Side-chain swaps in a nanobody against ribosomal protein uL13

The target was large ribosomal subunit protein uL13 from Candidatus Roizmanbacteria.

Target sequence: MSNLTKITKPISVTDIQQAWHLVDMKGKVLGRELPRISTLLQGKHKPTYVPNIDSGDYVVVINASHLLLTGDKMNTKMYDHFSGYPGGLKKTKASDLLEHSPARMVVNGVGGMLPKNKLRDKRLARLFVFADDKHPYTAEFAKK

Starting nanobody, numbered sequentially along the chain rather than by an antibody scheme: EVQLVESGGGLVQAGGSLRLSCVASGISIADETLAWYRQPPGNERDWVATIAGKSTVYADSVKGRFTVSRDNAKNTLYLQMNSLEPEDTATYYCWDLFIDIWGQGTLVTVSS

Folding the sequences together gives this model.
């Protein structure tokens, strides 16, 4: 069954319209928000979505330091991380990582939700994560 | 401990080029998401460009004129700015997404 909402010309790379979305993580469970963020980065919310064309939007996540995890995961979930210095692999508890780099938590989760293909890094490059409510994309949101 | 230090700013005539550097210390930039921002005089800080992995994205106002790259051996992020216009006058900052730190900034002035 074709899903026609209106008559349109075939889409090309030059016709792609990219929007900016704000996702406020304050009081939000990370796992519940990851699918929405992934959908926006992929462009799956758009009627013109095609899997092999990069039509995804930009996503700005704010208040990432206030995100929640379900159950006791804040105290039990561990993240792997390589130091840029001697000492090698470190495991960091989710509560500690949230204090020092909530952006790693969000990006790691979104990365796990994205298809493992050539577009993955391009999609992640459109994801911006901030610990508090301040971000430098006011001009991008004011366009249009 | 962890520091980002911008350099390469200065006065340049319209149409000219500059290459900005952001040298990191205390952290390897190889796996970081890094970005360039700028703050025009009297205005808020604006996003310029981001690099994640091997992928780069640019603000529309600089697309085609500016190029971001990194040199992992020198632990340095670069911003090559070509075809500069007076509207590009700003203090330029680099930023690391994962550790959420900013550099001190480097001033670029583009004269007509």
């Amino acid at each position: 069954m074709s899903n026609l909402t209106k008559i349109t010309k075939p889409i090309s790379v030059t016709d792609i319209q990219q929007a900016w979305h704000l996702v406020d993580m304050k009081g939000k469970v990370l796992g519940r928000e990851l699918p929405r963020i992934s959908t926006l980065l992929q462009g799956k919310h758009k009627p013109t979505y095609v899997p092999n064309i990069d039509s995804g939007d930009y996503v700005v996540v704010i208040n990432a330091s206030h995100l929640l995890l379900t159950g006791d995961k804040m105290n039990t979930k561990m993240y792997d991380h390589f130091s840029g210095y001697p000492g090698g692999l470190k495991k960091t508890k989710a509560s500690d990582l949230l204090e020092h780099s909530p952006a790693r938590m969000v990006v790691n989760g979104v990365g796990g939700m994205l298809p493992k293909n050539k577009l993955r890094d391009k999609r992640l490059a459109r994801l911006f994560v901030f610990a508090d409510d301040k971000h430098p994309y006011t001009a991008e949101f004011a366009k249009k | 401990e962890v520091q980002l230090v911008e350099s390469g700013g200065g006065l340049v005539q319209a149409g000219g080029s500059l290459r900005l550097s952001c040298v990191a210390s205390g952290i390897s930039i190889a796996d970081e998401t890094l970005a360039w921002y700028r703050q025009p005089p009297g205005n808020e800080r604006d996003w310029v460009a981001t690099i994640a992995g091997k992928s780069t994205v640019y603000a529309d106002s600089v697309k085609g004129r500016f190029t971001v790259s990194r040199d992992n051996a020198k632990n340095t992020l670069y911003l090559q700015m070509n075809s500069l216009e007076p509207e590009d006058t700003a203090t330029y900052y680099c930023w690391d997404l994962f550790i959420d730190i900013w550099g001190q900034g480097t001033l670029v002035t583009v004269s007509s």

All structures and binding effects described here are computational predictions, and none was measured in a laboratory.

The first candidate carried W95→V in the binder's CDR3. When it was modeled, the complex was severely destabilized relative to the starting design, which served as the template. W95 had rested against F130 on a target strand, and with valine there the binder no longer found a reliable pose. Valine probably lacked the reach and the broad flat face needed to cover that ring.

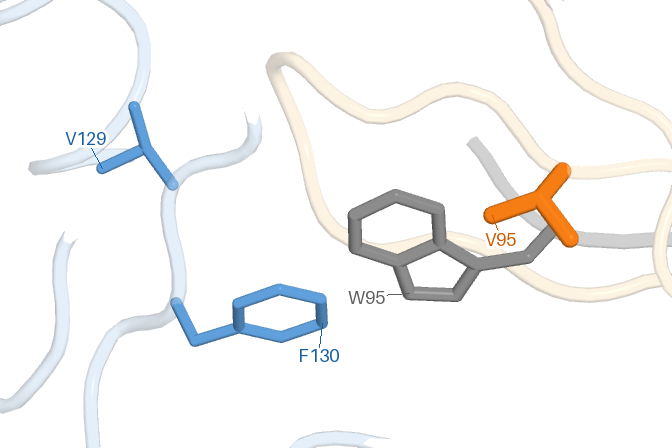
W95→V near target V129 and F130, with the old side chain in gray, the new one in orange and target residues in blue. Here and below, any dashes link polar atoms that lie close in one sampled model; the text goes by what most predictions agree on, which may be fewer bonds.

After E32→R in CDR1, the predicted affinity was far lower. The binder's E32 had formed a salt bridge with R104 on a target helix, whereas the arginine variant could not be placed with confidence. The likely reason was that the swap both removed an attraction and set one positive charge against another.

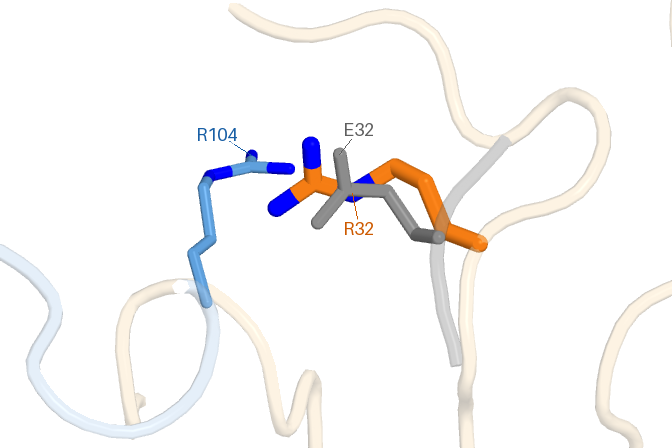
E32→R beside target R104, with the variant laid onto the earlier design's pose.

Next door in CDR1, T33→I rendered the binder stickier toward the target in the model. Threonine had made no consistent contact, while isoleucine just grazed the target's helical residues V107 and L124. Both are aliphatic, so trading a hydroxyl for more hydrocarbon plausibly suited this patch, even though the contact was light. This candidate became the template.

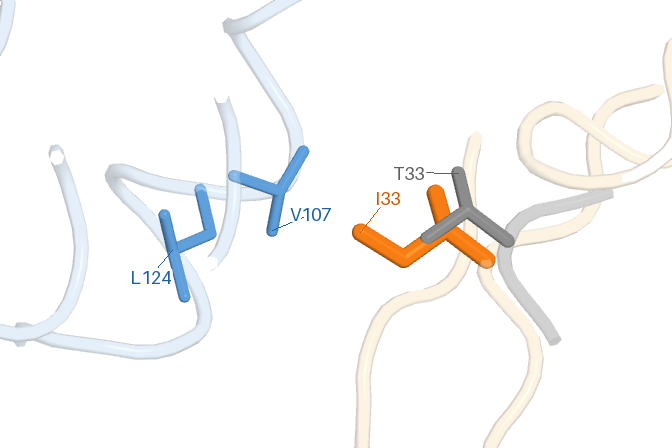
T33→I with target V107 and L124.

For S55→I in CDR2, predicted binding deteriorated sharply relative to the template. The small serine had sat against the target's D121 and K122, and with isoleucine no convincing complex emerged. A bulky side chain that branches close to the backbone may have been too much to fit against that helix.

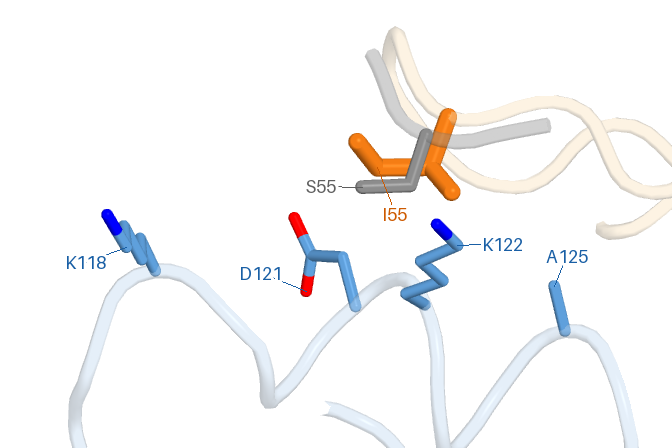
S55→I with target K118, D121, K122 and A125.

The short version for S28→N was likely no change in binding. Neither serine nor asparagine at this CDR1 position held a steady contact with the target, so exchanging one small polar group for another had little to act on. The template kept S28.

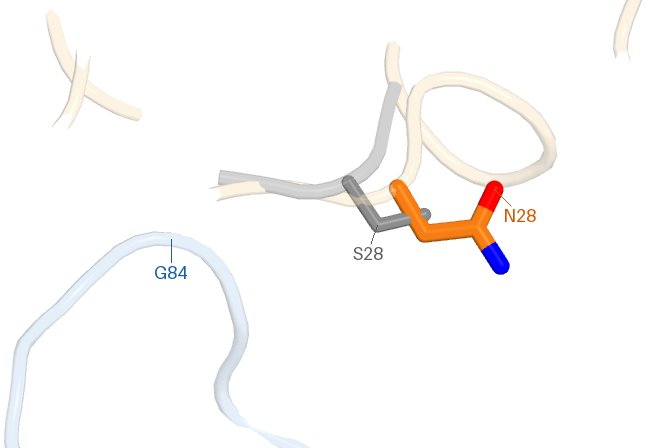
S28→N near target G84.

The G26→F variant, also in CDR1, was expected to bind on a par with the template. Glycine had made no lasting contact with the target, and phenylalanine made none either. A large hydrophobic ring apparently offered nothing when it had no partner surface within reach, and the swap was not kept.

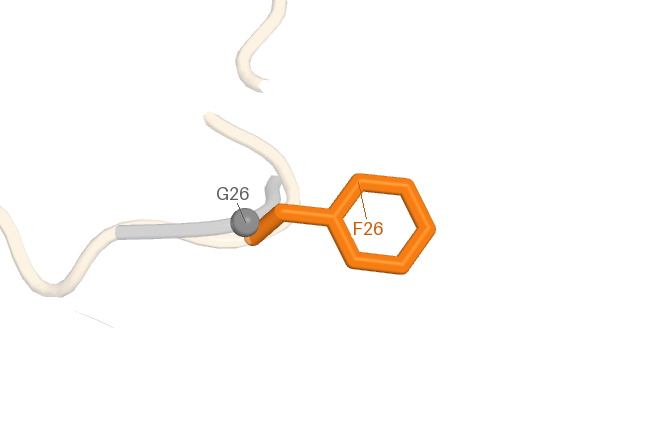
G26→F, with no target residue close enough to be drawn.

When F98→L was modeled in CDR3, the complex was destabilized. F98 had lain against the target's A103, R104 and V107, with its backbone hydrogen-bonded to S101. Leucine kept that bond and the packing on R104 and V107, but no longer reached A103. Elsewhere, the binder's L97 lost its contact with target V129, while its I33 settled onto V107. The shorter, forked side chain may have fitted the helix surface less well than the ring, although the contact changes alone were not a secure explanation.

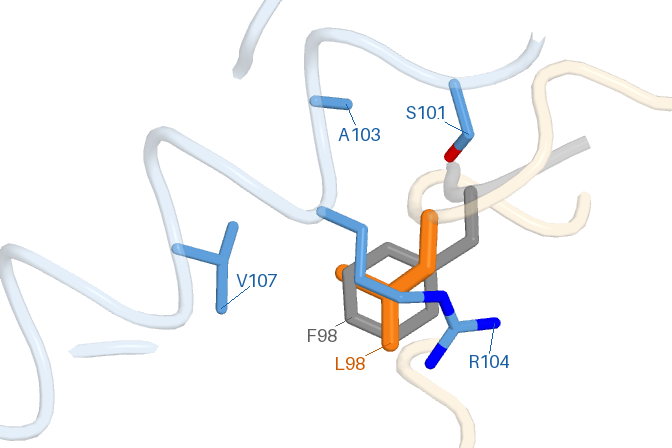
F98→L with target S101, A103, R104 and V107.

After L97→E, one position earlier in CDR3, the computed affinity was much lower. Leucine had packed against F128 and V129 on the target's strand, and the glutamate variant had no dependable pose. A carboxylate pressed into such nonpolar surroundings would have to shed water with little in return, which probably accounted for the loss.

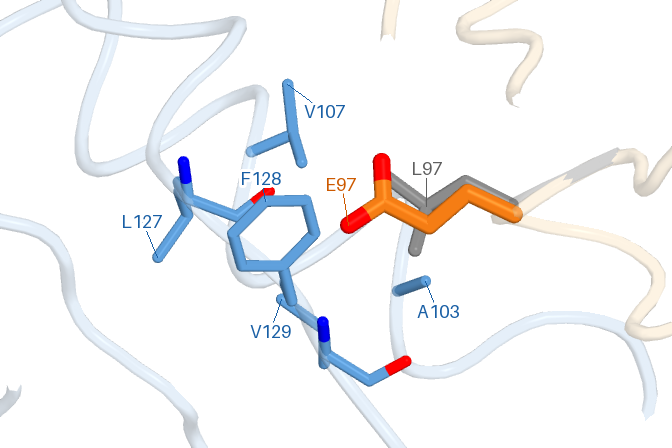
L97→E, with the variant laid onto the earlier design's pose, among target A103, V107, L127, F128 and V129.

S55→P left the binder far less sticky toward the target in the prediction. In place of the serine's contacts with target D121 and K122, there was no trustworthy docking at all. Proline adds a ring, restricts the backbone and removes an amide hydrogen, and any of these could have kept CDR2 from lying close to the helix.

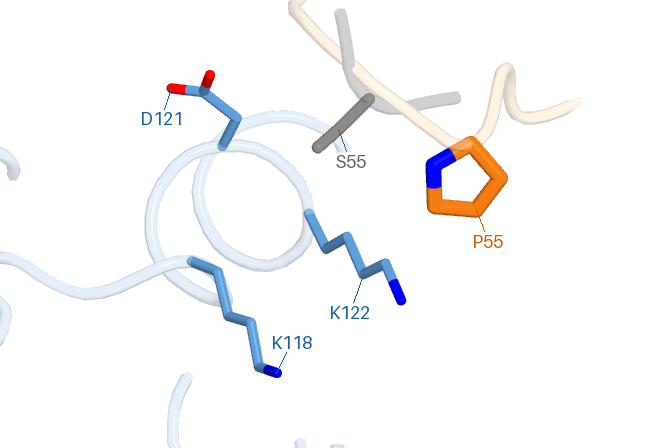
S55→P with target K118, D121 and K122.

For S55→G, predicted binding improved over the template. Where serine had packed on the target's D121 and K122, glycine only brushed those residues and A125. The gains appeared at other binder positions: the backbone of K54 formed a hydrogen bond to D121, A52 came to rest on L124, and I33 packed against V107. Removing the side chain seemed to let the loop settle more snugly, through extra room, extra backbone freedom or both. This candidate, carrying T33→I/S55→G, became the template.

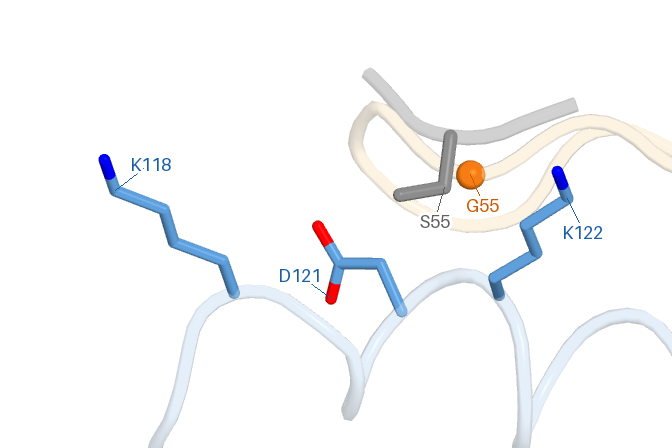
S55→G with target K118, D121 and K122.

The short version for G55→W was likely much worse binding. Tryptophan made more direct contact than glycine had, packing on the target's D121 and K122 and hydrogen-bonding to the backbone of K118. However, the binder lost the K54 backbone bond to D121, along with the packing of A52 on L124 and I33 on V107. These were the very contacts that had arrived with glycine, which suggested that the large ring engaged the target at the expense of its neighbors' fit.

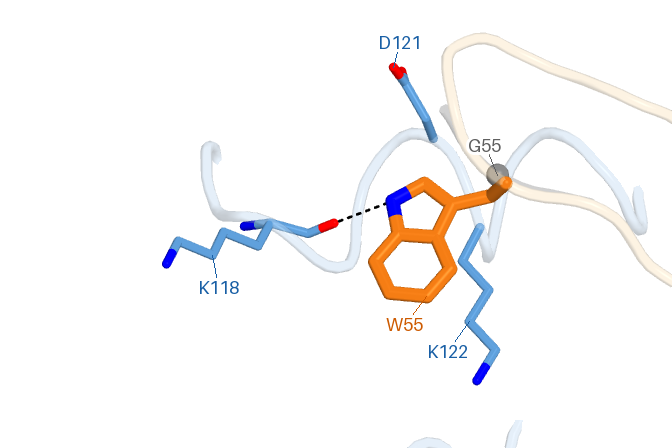
G55→W with target K118, D121 and K122.

The A52→I variant in CDR2 was expected to bind far more weakly than the template. Isoleucine touched the same target residues as alanine, L124 and A125, so its added bulk found no new partner. Over in CDR3, the binder's L97 came away from target V129. Perhaps a methyl group already filled the available space and the larger side chain nudged the binder out of position, though the contacts only partly explained so large a drop.

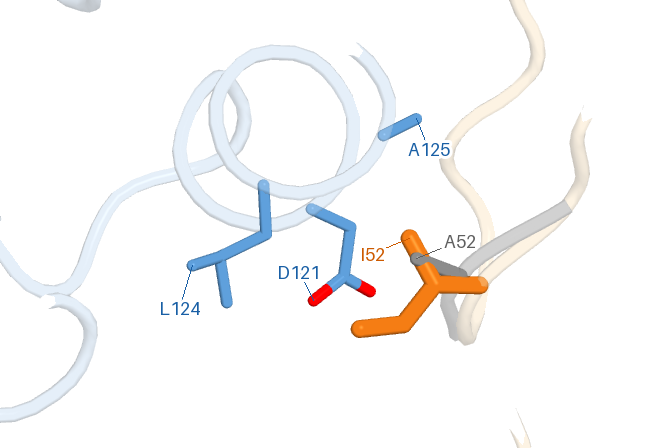
A52→I with target D121, L124 and A125.

When F98→Y was modeled, the stability of the complex was essentially unaffected. Tyrosine reproduced the phenylalanine's packing on target A103, R104 and V107, as well as the backbone hydrogen bond to S101. The binder's S28 also picked up a contact with G84 in a target loop, to no evident benefit. The ring seemed to do the same job with or without a hydroxyl, and the template kept F98.

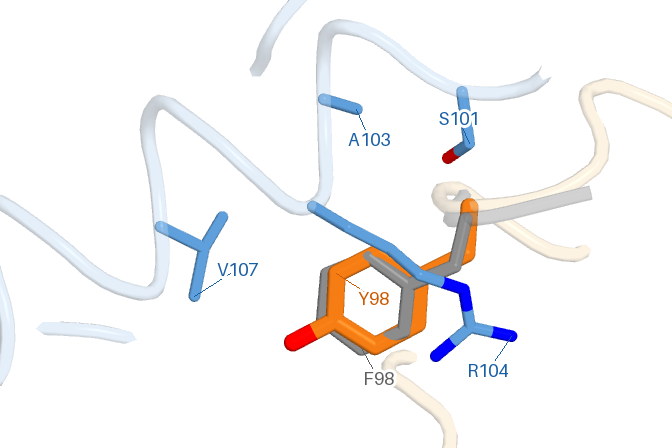
F98→Y with target S101, A103, R104 and V107.

After G55→N, the predicted affinity was far lower. Glycine's light touch on target D121, K122 and A125 gave way to a model with no settled binding mode. Asparagine is polar and often substitutes for glycine in tight turns, yet it fared poorly, as isoleucine, proline and tryptophan had. Since only glycine and serine had been accommodated, lack of space looked like the simplest explanation.

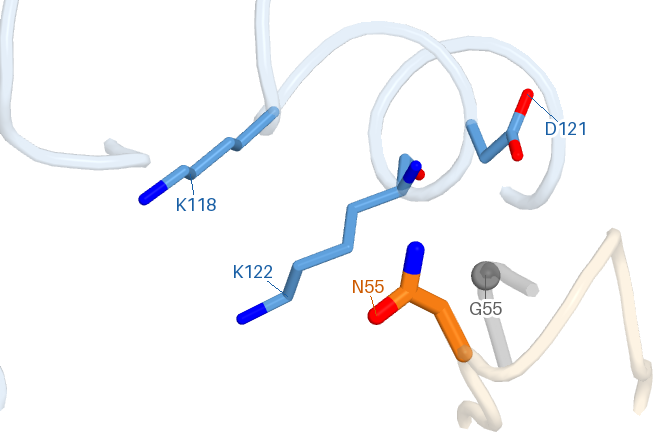
G55→N with target K118, D121 and K122.

L97→V made the binder less sticky toward the target in the model. Leucine had packed against target V129, whereas valine only skimmed V129 and A103. The side chain was still nonpolar but was one carbon shorter, so it probably fell short of the strand. Taken with the heavier penalty for glutamate, this suggested that the position needed both hydrophobic character and sufficient length.

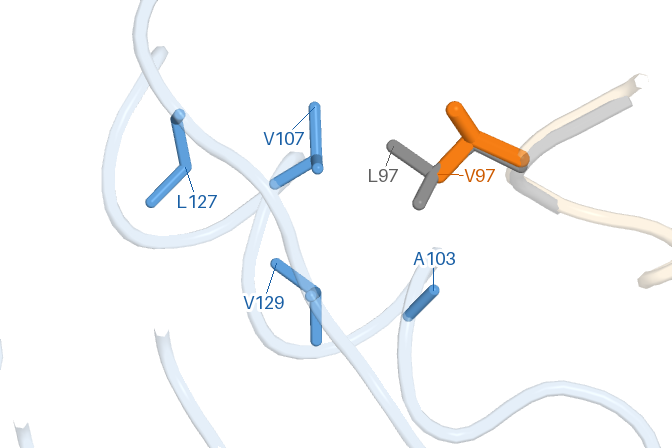
L97→V with target A103, V107, L127 and V129.

For I27→F in CDR1, predicted binding persisted about unchanged. Isoleucine had been in glancing contact with the target's G84, and phenylalanine was in equally glancing contact with Y85, while the binder's S28 moved against G84. These shifts along a target loop appeared too peripheral to matter, and the template stayed as it was.

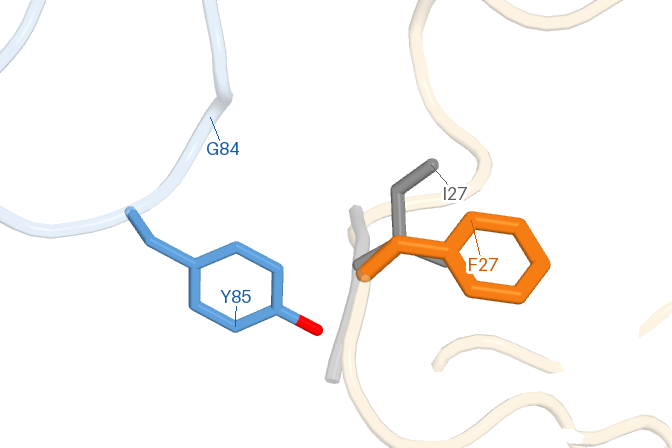
I27→F with target G84 and Y85.

The short version for F98→M was likely no change in binding. Methionine kept the packing on target R104 and V107, but the contact with A103 and the backbone hydrogen bond to S101 disappeared, and the binder's L97 lost V129. Leucine at position 98 had given up the same packing contacts and done worse, so the contacts did not explain the difference. Methionine's flexible, unbranched chain may simply have adapted better to the helix. It showed that a ring was not essential, but it did not displace the template.

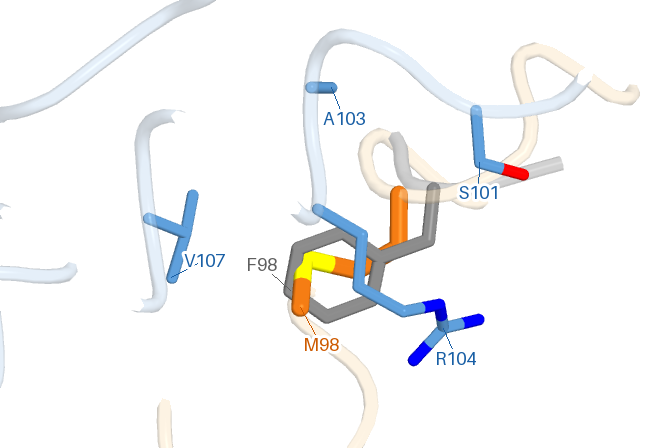
F98→M with target S101, A103, R104 and V107.

The best design overall was the template carrying T33→I/S55→G. Its predicted binding was far better than that of the starting nanobody, and its interface was modeled with moderate confidence.

Final sequence: EVQLVESGGGLVQAGGSLRLSCVASGISIADEILAWYRQPPGNERDWVATIAGKGTVYADSVKGRFTVSRDNAKNTLYLQMNSLEPEDTATYYCWDLFIDIWGQGTLVTVSS

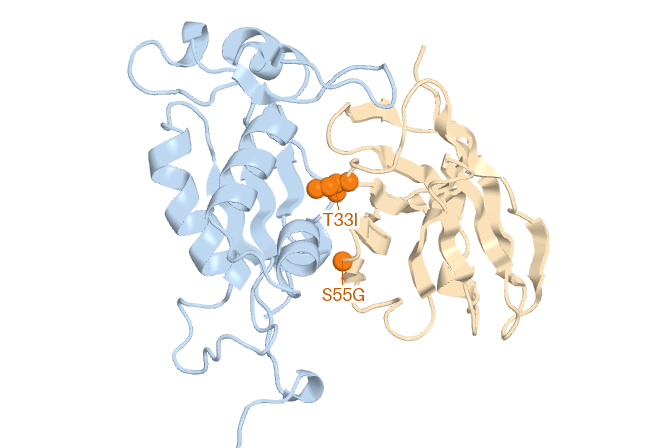
The whole final complex, with the target in pale blue, the binder in pale orange and the positions that differ from the start as orange spheres.

Taken together, the predictions favored a binder that covered the target's nonpolar strand and helix surfaces with well-sized side chains and met R104 with an opposite charge. In CDR3, that meant a large aromatic at 95 against target F130 and a leucine-length hydrophobe at 97 against V129. Position 98, lying on R104 and V107, did about equally well with phenylalanine, tyrosine or methionine. In CDR1, the models preferred glutamate at 32 for the salt bridge to R104 and isoleucine at 33 against V107.

In CDR2, the predictions favored small residues: alanine at 52 against target L124 and A125, and glycine at 55, which accompanied the K54 backbone bond to D121. The rest of the interface was never varied, so its preferences remained untested. There, the binder's T50 lay on A125 and F128, and its V57 on K122, A125 and R126. In the framework, Y37 packed on the target's P136 and Y137 and hydrogen-bonded to Y137, while W47 met W20, Y58, F128 and Y137.

The things to avoid, by these predictions, were a positive charge at binder position 32, an acid at 97, valine at 95 or 97, leucine at 98, and added bulk at 52 or 55. The swaps tried at 26 through 28 made little difference either way.